# Designing a minibinder for a DUF559 protein

The target is a DUF559 domain-containing protein from Asticcacaulis, and the sequence used here may be just one domain of it.

Target sequence: MDTTRHRLKYELARRFRRTLTPSETRLWLRLRGNPQGIHFRRQHPIGPYIVDFYCTAASLVVEVDGSVHTEDDKARRDEVSTAWLEAQGMMVFRLNGADVMIDPDTAAEDVLELAAKRITARKPD

The site spans helices, strands and loops, and is rich in arginine. Facing it is a 66-residue minibinder with two helices.

Starting design: MSEKEEKEFKRKLKEALDKFVKERFKLAREEHKLVAKGDAYAAEDWYEEELDKAFEKFKEDLEAIP

Predicted starting complex, target first:
């Protein structure tokens, strides 16, 4: 039996449909429902990445950082993914998961304000 | 495992993934239309339920690969 193949199947499935963290859930409850006419999707695939939240109209990726990793490893991985996404014309807005847990209303307001500004700026005449 | 068998395994994985991603985009387009009709909460709930169904099929497709 090839346990490597079994593990790869399992890892692939988890990568493309994972459970939201508590901080992601708190943010989603405020971003759902098309607030201000601005629509977000959760766990959206973009290139080689699955992003936490995406607003197509704003070309805006929102990431909630809540995992515990070494600072150097996490910072490097985030820089690589951010650079790639920005090269595709997207903005990446990163939120601290603890801040979202403490004050999800402010986090959502910041996200929606940024999305609204980007939508206005991207409209052609 | 031969290189040929490993290449075929990766090809089948990509095929299953591409099918799931295609279904996700189809569901997203439909959800967008439902949101535009004014019941965003219902549209989003419908979307998540349909995505869960599509994900179960994706897992079945993966399991079928030797």
């Amino acid at each position: 039996m090839d346990t490597t193949r079994h593990r790869l199947k399992y890892e692939l499935a988890r990568r493309f449909r994972r459970t939201l963290t508590p901080s992601e859930t708190r943010l989603w409850l405020r971003l759902r429902g098309n607030p201000q006419g601005i629509h977000f999707r959760r766990q959206h695939p973009i290139g080689p990445y699955i992003v936490d939240f995406y607003c197509t109209a704003a070309s805006l990726v929102v990431e909630v950082d809540g995992s515990v990793h070494t600072e150097d490893d996490k910072a490097r991985r985030d820089e690589v993914s951010t650079a790639w996404l920005e090269a595709q014309g997207m903005m990446v807005f990163r939120l601290n998961g603890a801040d979202v847990m403490i004050d999800p209303d402010t986090a959502a307001e910041d996200v929606l304000e940024l999305a609204a500004k980007r939508i206005t700026a991207r409209k052609p005449d | 495992m031969s290189e040929k068998e490993e290449k075929e395994f990766k090809r089948k994985l990509k095929e299953a993934l591409d099918k799931f991603v295609k279904e996700r985009f189809k569901l997203a387009r439909e959800e967008h239309k439902l949101v535009a009709k004014g019941d965003a909460y219902a549209a989003e709930d419908w979307y998540e339920e349909e995505l869960d169904k599509a994900f179960e099929k994706f897992k079945e497709d993966l399991e079928a690969i030797p």

All structures and binding outcomes here come from computation, not measurement. Each step makes its swaps in the best design so far and is compared with it.

1. The binder gets tyrosine in place of Glu31 and isoleucine in place of Val35. Glu31 hydrogen-bonds to target His39 and forms a salt bridge with target Arg41, while Val35 rests against target Asn34. The pair is predicted to diminish binding sharply and is dropped. No reliable bound arrangement emerges, though the lost charge pairing is a plausible cause.

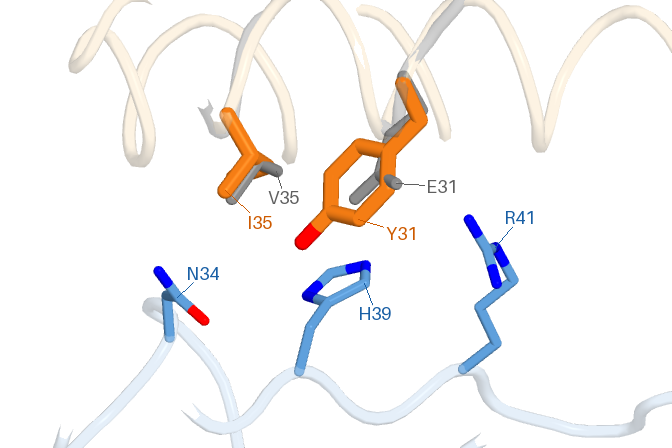
Tyrosine for Glu31 and isoleucine for Val35, overlaid on the earlier pose near Asn34, His39 and Arg41, with old side chains gray, new ones orange and target residues blue. Each close-up shows one of several predicted models, with close polar atoms joined by dashes; the text goes by what most predictions agree on, which may be fewer bonds.

2. Aspartate goes in place of Glu6, which pairs with target Arg5 in the starting design, and lysine in place of Glu31, the partner of target His39 and Arg41. This is expected to hurt badly, so neither stays. The complex cannot be modelled with confidence. Lysine might repel the target's Arg41, but either swap could be responsible.

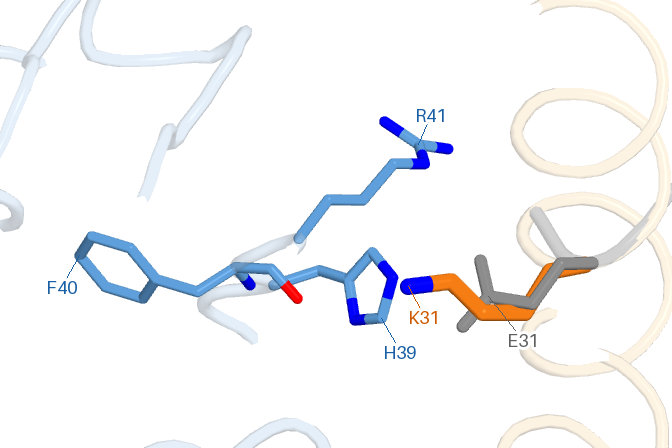
Lysine for Glu31, overlaid on the earlier pose near target His39, Phe40 and Arg41.

3. Next comes tyrosine in place of Phe55, whose ring lies against target Ala13 and Arg17. The swap is predicted to boost binding and is kept. Tyrosine retains those contacts, reaches target Phe16 and hydrogen-bonds to the backbone of target Ala13. Its hydroxyl probably adds an anchor without sacrificing ring packing.

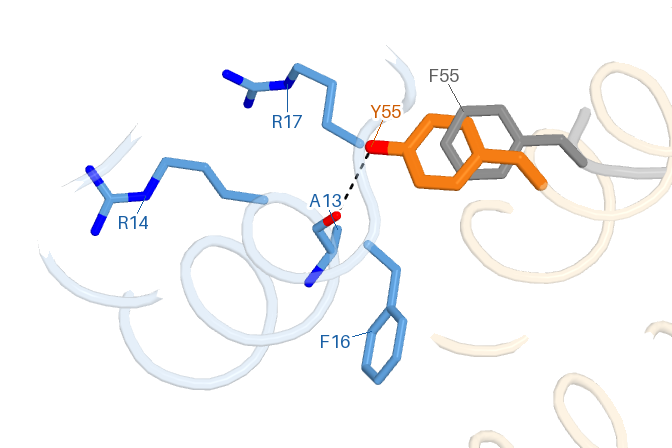
Tyrosine for Phe55, with target Ala13, Arg14, Phe16 and Arg17.

4. Methionine goes in place of Leu13, which touches target Leu12, and aspartate in place of His32, which only grazes target Arg41. Together they are predicted to be beneficial, and both carry forward. Flexible Met13 spreads across target Leu8, Lys9 and Leu12, while Asp32 forms a salt bridge with target Arg41. Either gain could explain the result.

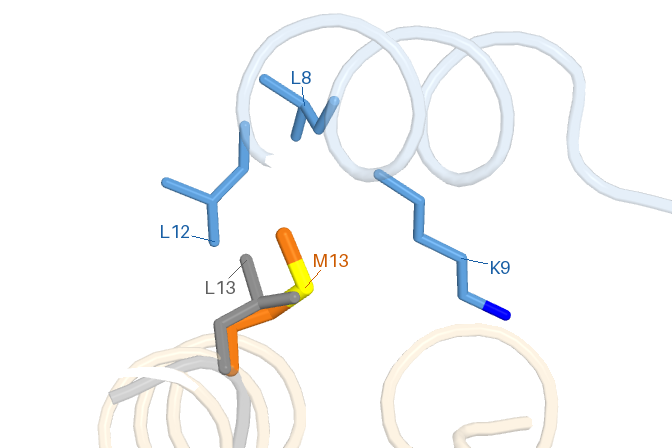
Methionine for Leu13, with target Leu8, Lys9 and Leu12.

5. This step puts tryptophan in place of Tyr41 and glutamine in place of Phe58. Tyr41 lies on target Arg32 and Gly33, hydrogen-bonding to the former's backbone, and Phe58 contacts target Leu12. The combination is predicted to be strongly deleterious and is discarded. Trp41 still packs but lacks the hydrogen bond, Gln58 merely brushes target Ala13 and Phe16, and binder Tyr55 loses target Ala13. Removing a hydrophobic ring may loosen this patch, though tryptophan could share the blame.

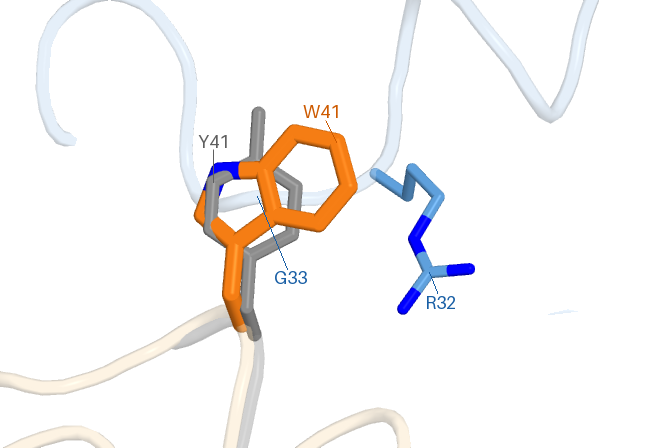
Tryptophan for Tyr41, with target Arg32 and Gly33.

6. Glutamate is tried in place of Ala28, which touches target Arg41 and makes a backbone hydrogen bond with it. The swap is predicted to be neutral and is not adopted. Glu28 keeps both interactions and adds a hydrogen bond to target His44. Shifts elsewhere, including binder Arg24 approaching the like-charged target Arg18, may cancel the gain.

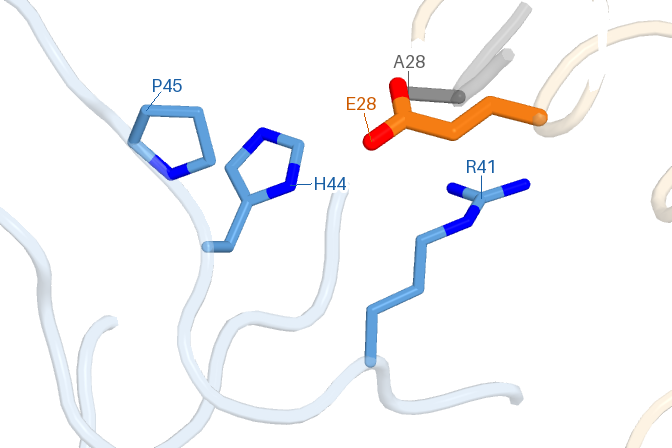
Glutamate for Ala28, with target Arg41, His44 and Pro45.

7. The binder takes tyrosine in place of Leu17, a neighbor of target Phe16. This is expected to hurt, so leucine stays. Tyr17 touches target Leu12 and Phe16 and hydrogen-bonds to the backbone of target Pro48. These added contacts do not explain the setback.

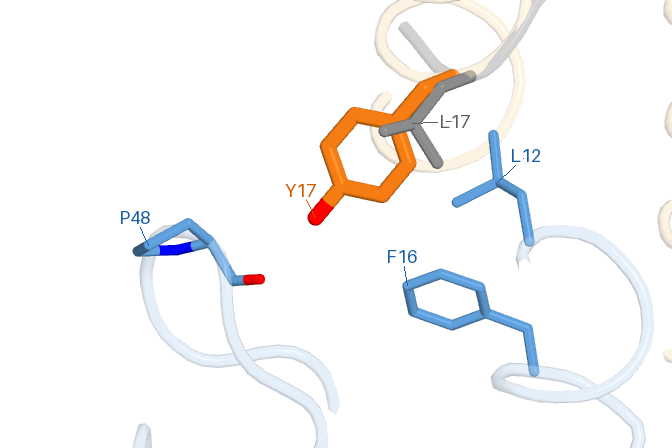
Tyrosine for Leu17, with target Leu12, Phe16 and Pro48.

8. Glutamate goes in place of Phe25, which now sits against target Pro45. The swap is expected to help and joins the best design so far. Glu25 makes no lasting target contact, and binder Arg24 loses its hydrogen bond to the backbone of target Gln43. The contacts offer no explanation, but extra negative charge may suit so basic a site.

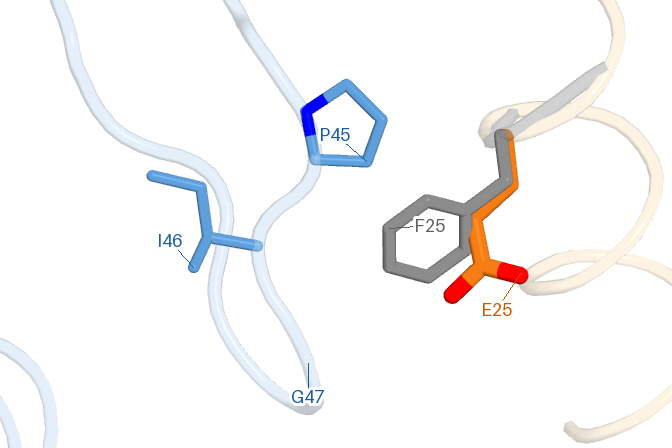
Glutamate for Phe25, with target Pro45, Ile46 and Gly47.

9. Tyrosine goes in place of Arg24, which leans on target Phe16 and Pro45, and aspartate in place of Ala28, with its backbone hydrogen bond to target Arg41. The pair is predicted to diminish binding and is set aside. Yet Tyr24 hydrogen-bonds to target Arg18 and Gln43, and Asp28 adds a salt bridge to target Arg41 and a hydrogen bond to target His44. Position 24 does lose target Phe16, but the cause remains unclear.

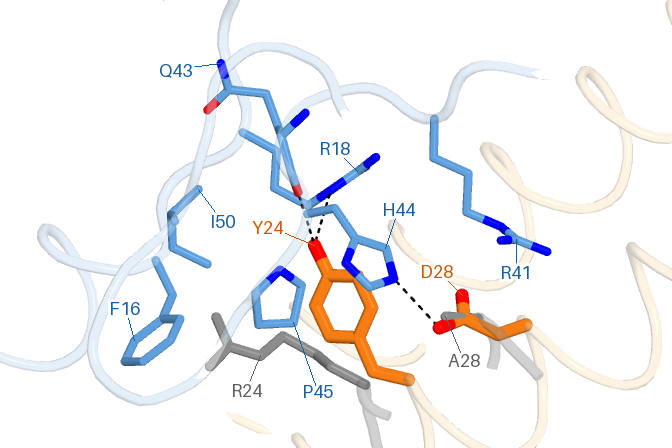
Tyrosine for Arg24 and aspartate for Ala28, with target residues including Phe16, Arg18, Arg41, Gln43 and His44.

10. Here the swaps are phenylalanine in place of Tyr41, which lies on target Arg32 and Gly33, and valine in place of Leu51, which by now has no stable target contact. The result is predicted to be neutral, and neither is retained. Phe41 preserves the packing and the backbone hydrogen bond to target Arg32, suggesting that the hydroxyl is dispensable. Val51 makes no lasting contact either.

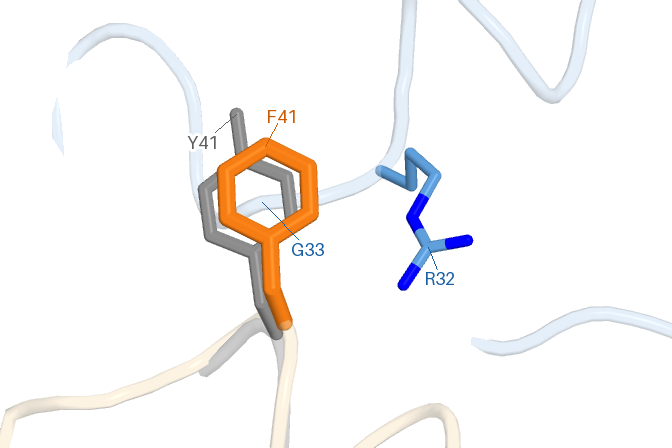
Phenylalanine for Tyr41, with target Arg32 and Gly33.

11. Leucine goes in place of Val21, and valine again in place of Leu51. Neither old residue touches the target consistently. This pairing is predicted to boost binding, and both swaps are kept. Leu21 reaches target Phe16 and Pro45, Val51 meets target Arg18, and binder Arg24 regains its hydrogen bond to target Gln43. Leucine's longer hydrophobic reach may matter, although it is never tested alone.

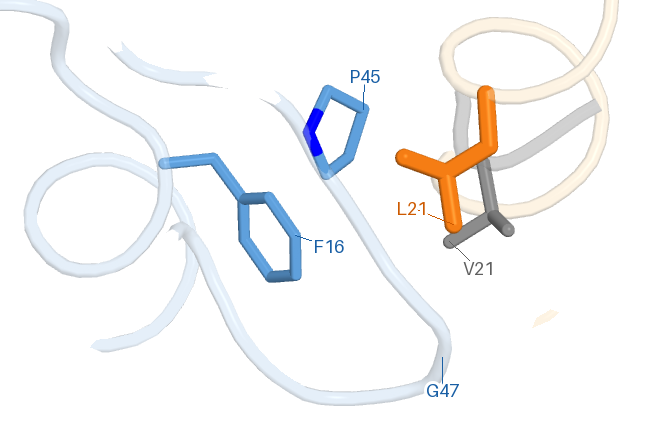
Leucine for Val21, with target Phe16, Pro45 and Gly47.

12. The binder receives leucine in place of Phe9 and phenylalanine in place of Met13. Both old residues touch target Leu8 and Lys9, with Phe9 also covering target Arg5 and Met13 target Leu12. A large drop in binding is predicted, and the swaps are abandoned. Leu9 loses target Arg5, while Phe13 shifts to target Leu12 and Phe16, a residue that binder Leu21 no longer touches. Shape seems to matter here as well as hydrophobicity.

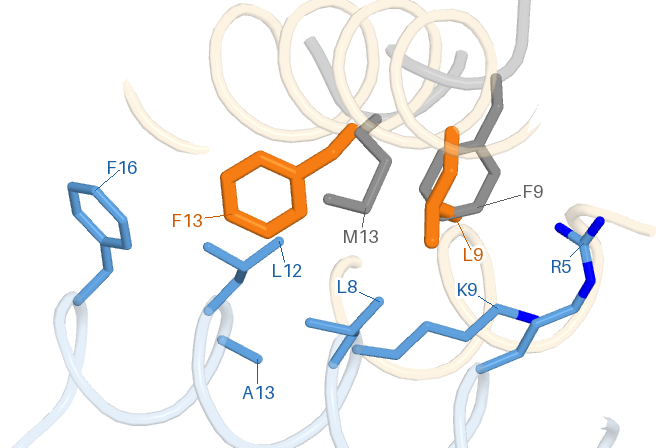
Leucine for Phe9 and phenylalanine for Met13, with target Arg5, Leu8, Lys9, Leu12, Ala13 and Phe16.

13. Aspartate goes in place of Glu31, the partner of target His39 and Arg41, and asparagine in place of Asp45, which forms a salt bridge with target Arg32. The change is predicted to be deleterious and is not kept. Asp31 holds both partners, but Asn45 makes no steady contact and binder Tyr41 also lets go of target Arg32. That points toward the lost charge, without isolating it.

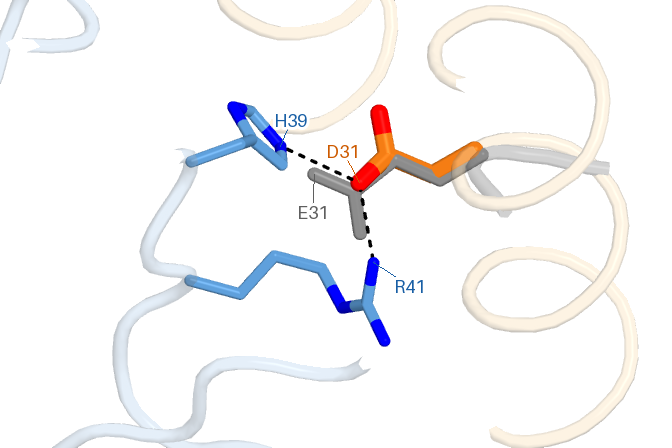
Aspartate for Glu31 near target His39 and Arg41, with the old binder overlaid on the new pose.

14. This step puts leucine in place of Glu31 and phenylalanine in place of Tyr47. Both old residues contact target Arg41, and Glu31 also hydrogen-bonds to target His39. The swaps are expected to hurt and are left behind. The binder shifts, bringing both new side chains onto target Pro22 and Thr25. Removing these polar groups may cost it the hold that sets its position.

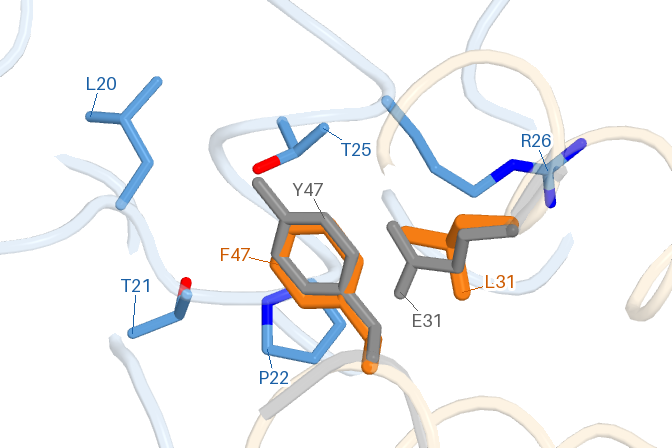
Leucine for Glu31 and phenylalanine for Tyr47 near target Pro22, Thr25 and Arg26, with the old binder overlaid on the new pose.

15. Aspartate is tried in place of Tyr47, which rests on target Arg41. The effect is predicted to be neutral, so tyrosine remains. Asp47 forms a salt bridge with target Arg18 while binder Glu48 loses its own, apparently trading one pairing for another.

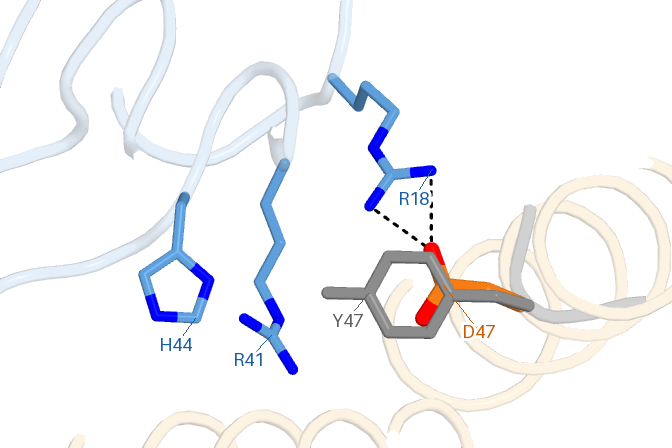
Aspartate for Tyr47, with target Arg18, Arg41 and His44.

16. Valine goes in place of Leu62, which touches target Ala13 and makes a backbone hydrogen bond with target Lys9. The swap is predicted to diminish binding and is dropped. Val62 keeps the hydrogen bond but packs against target Lys9 instead, probably because it is too short to reach target Ala13.

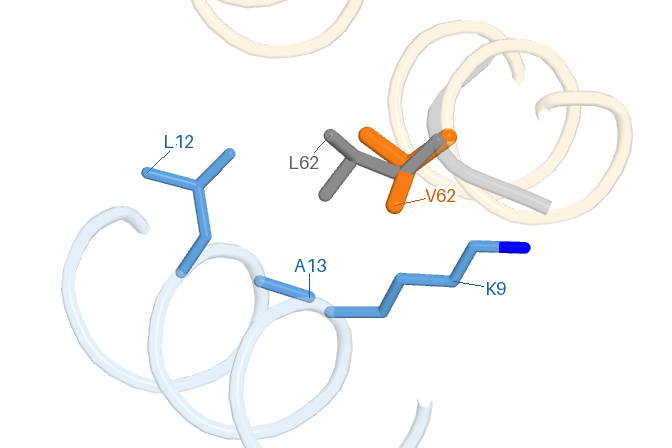
Valine for Leu62, with target Lys9, Leu12 and Ala13.

The best design overall comes from step 11 and carries Met13, Leu21, Glu25, Asp32, Val51 and Tyr55. Its interface is modelled with confidence, and it is predicted to bind far better than the start.

Final design: MSEKEEKEFKRKMKEALDKFLKEREKLAREEDKLVAKGDAYAAEDWYEEEVDKAYEKFKEDLEAIP

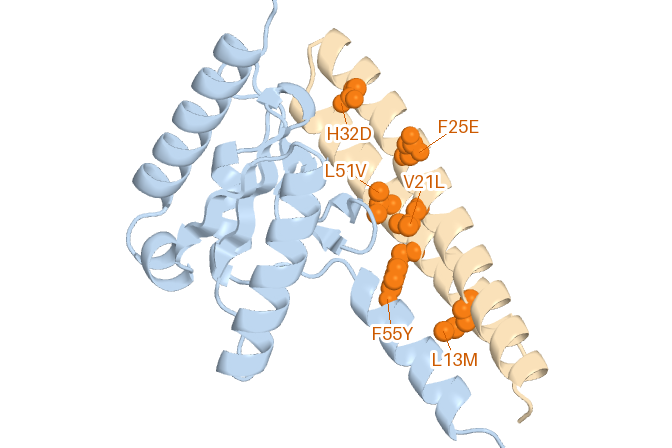
The final complex, with the target pale blue, the binder pale orange and side chains that differ from the start as orange spheres.

## What this target wants

The predictions favor well-fitted hydrophobic side chains along the target surface formed by Leu8, Lys9, Leu12, Ala13 and Phe16. Binder Phe9, Met13, Leu17, Leu21, Phe58 and Leu62 supply them, and Tyr55 adds both a ring and a hydrogen bond to the target backbone.

They also favor acids facing the target's arginines: binder Glu31 and Asp32 at Arg41, Glu44 and Asp45 at Arg32, and Glu48 at Arg18 and Arg42. Binder position 41 appears to accept tyrosine or phenylalanine, and glutamate is preferred over phenylalanine at 25. Extra acids at 28 or 47 bring no predicted gain.

The predictions argue against tyrosine at binder position 17 and valine at 62. On evidence from paired swaps only, they also discourage removing the charge at 31 or 45, moving the ring from 9 to 13, and making 58 polar.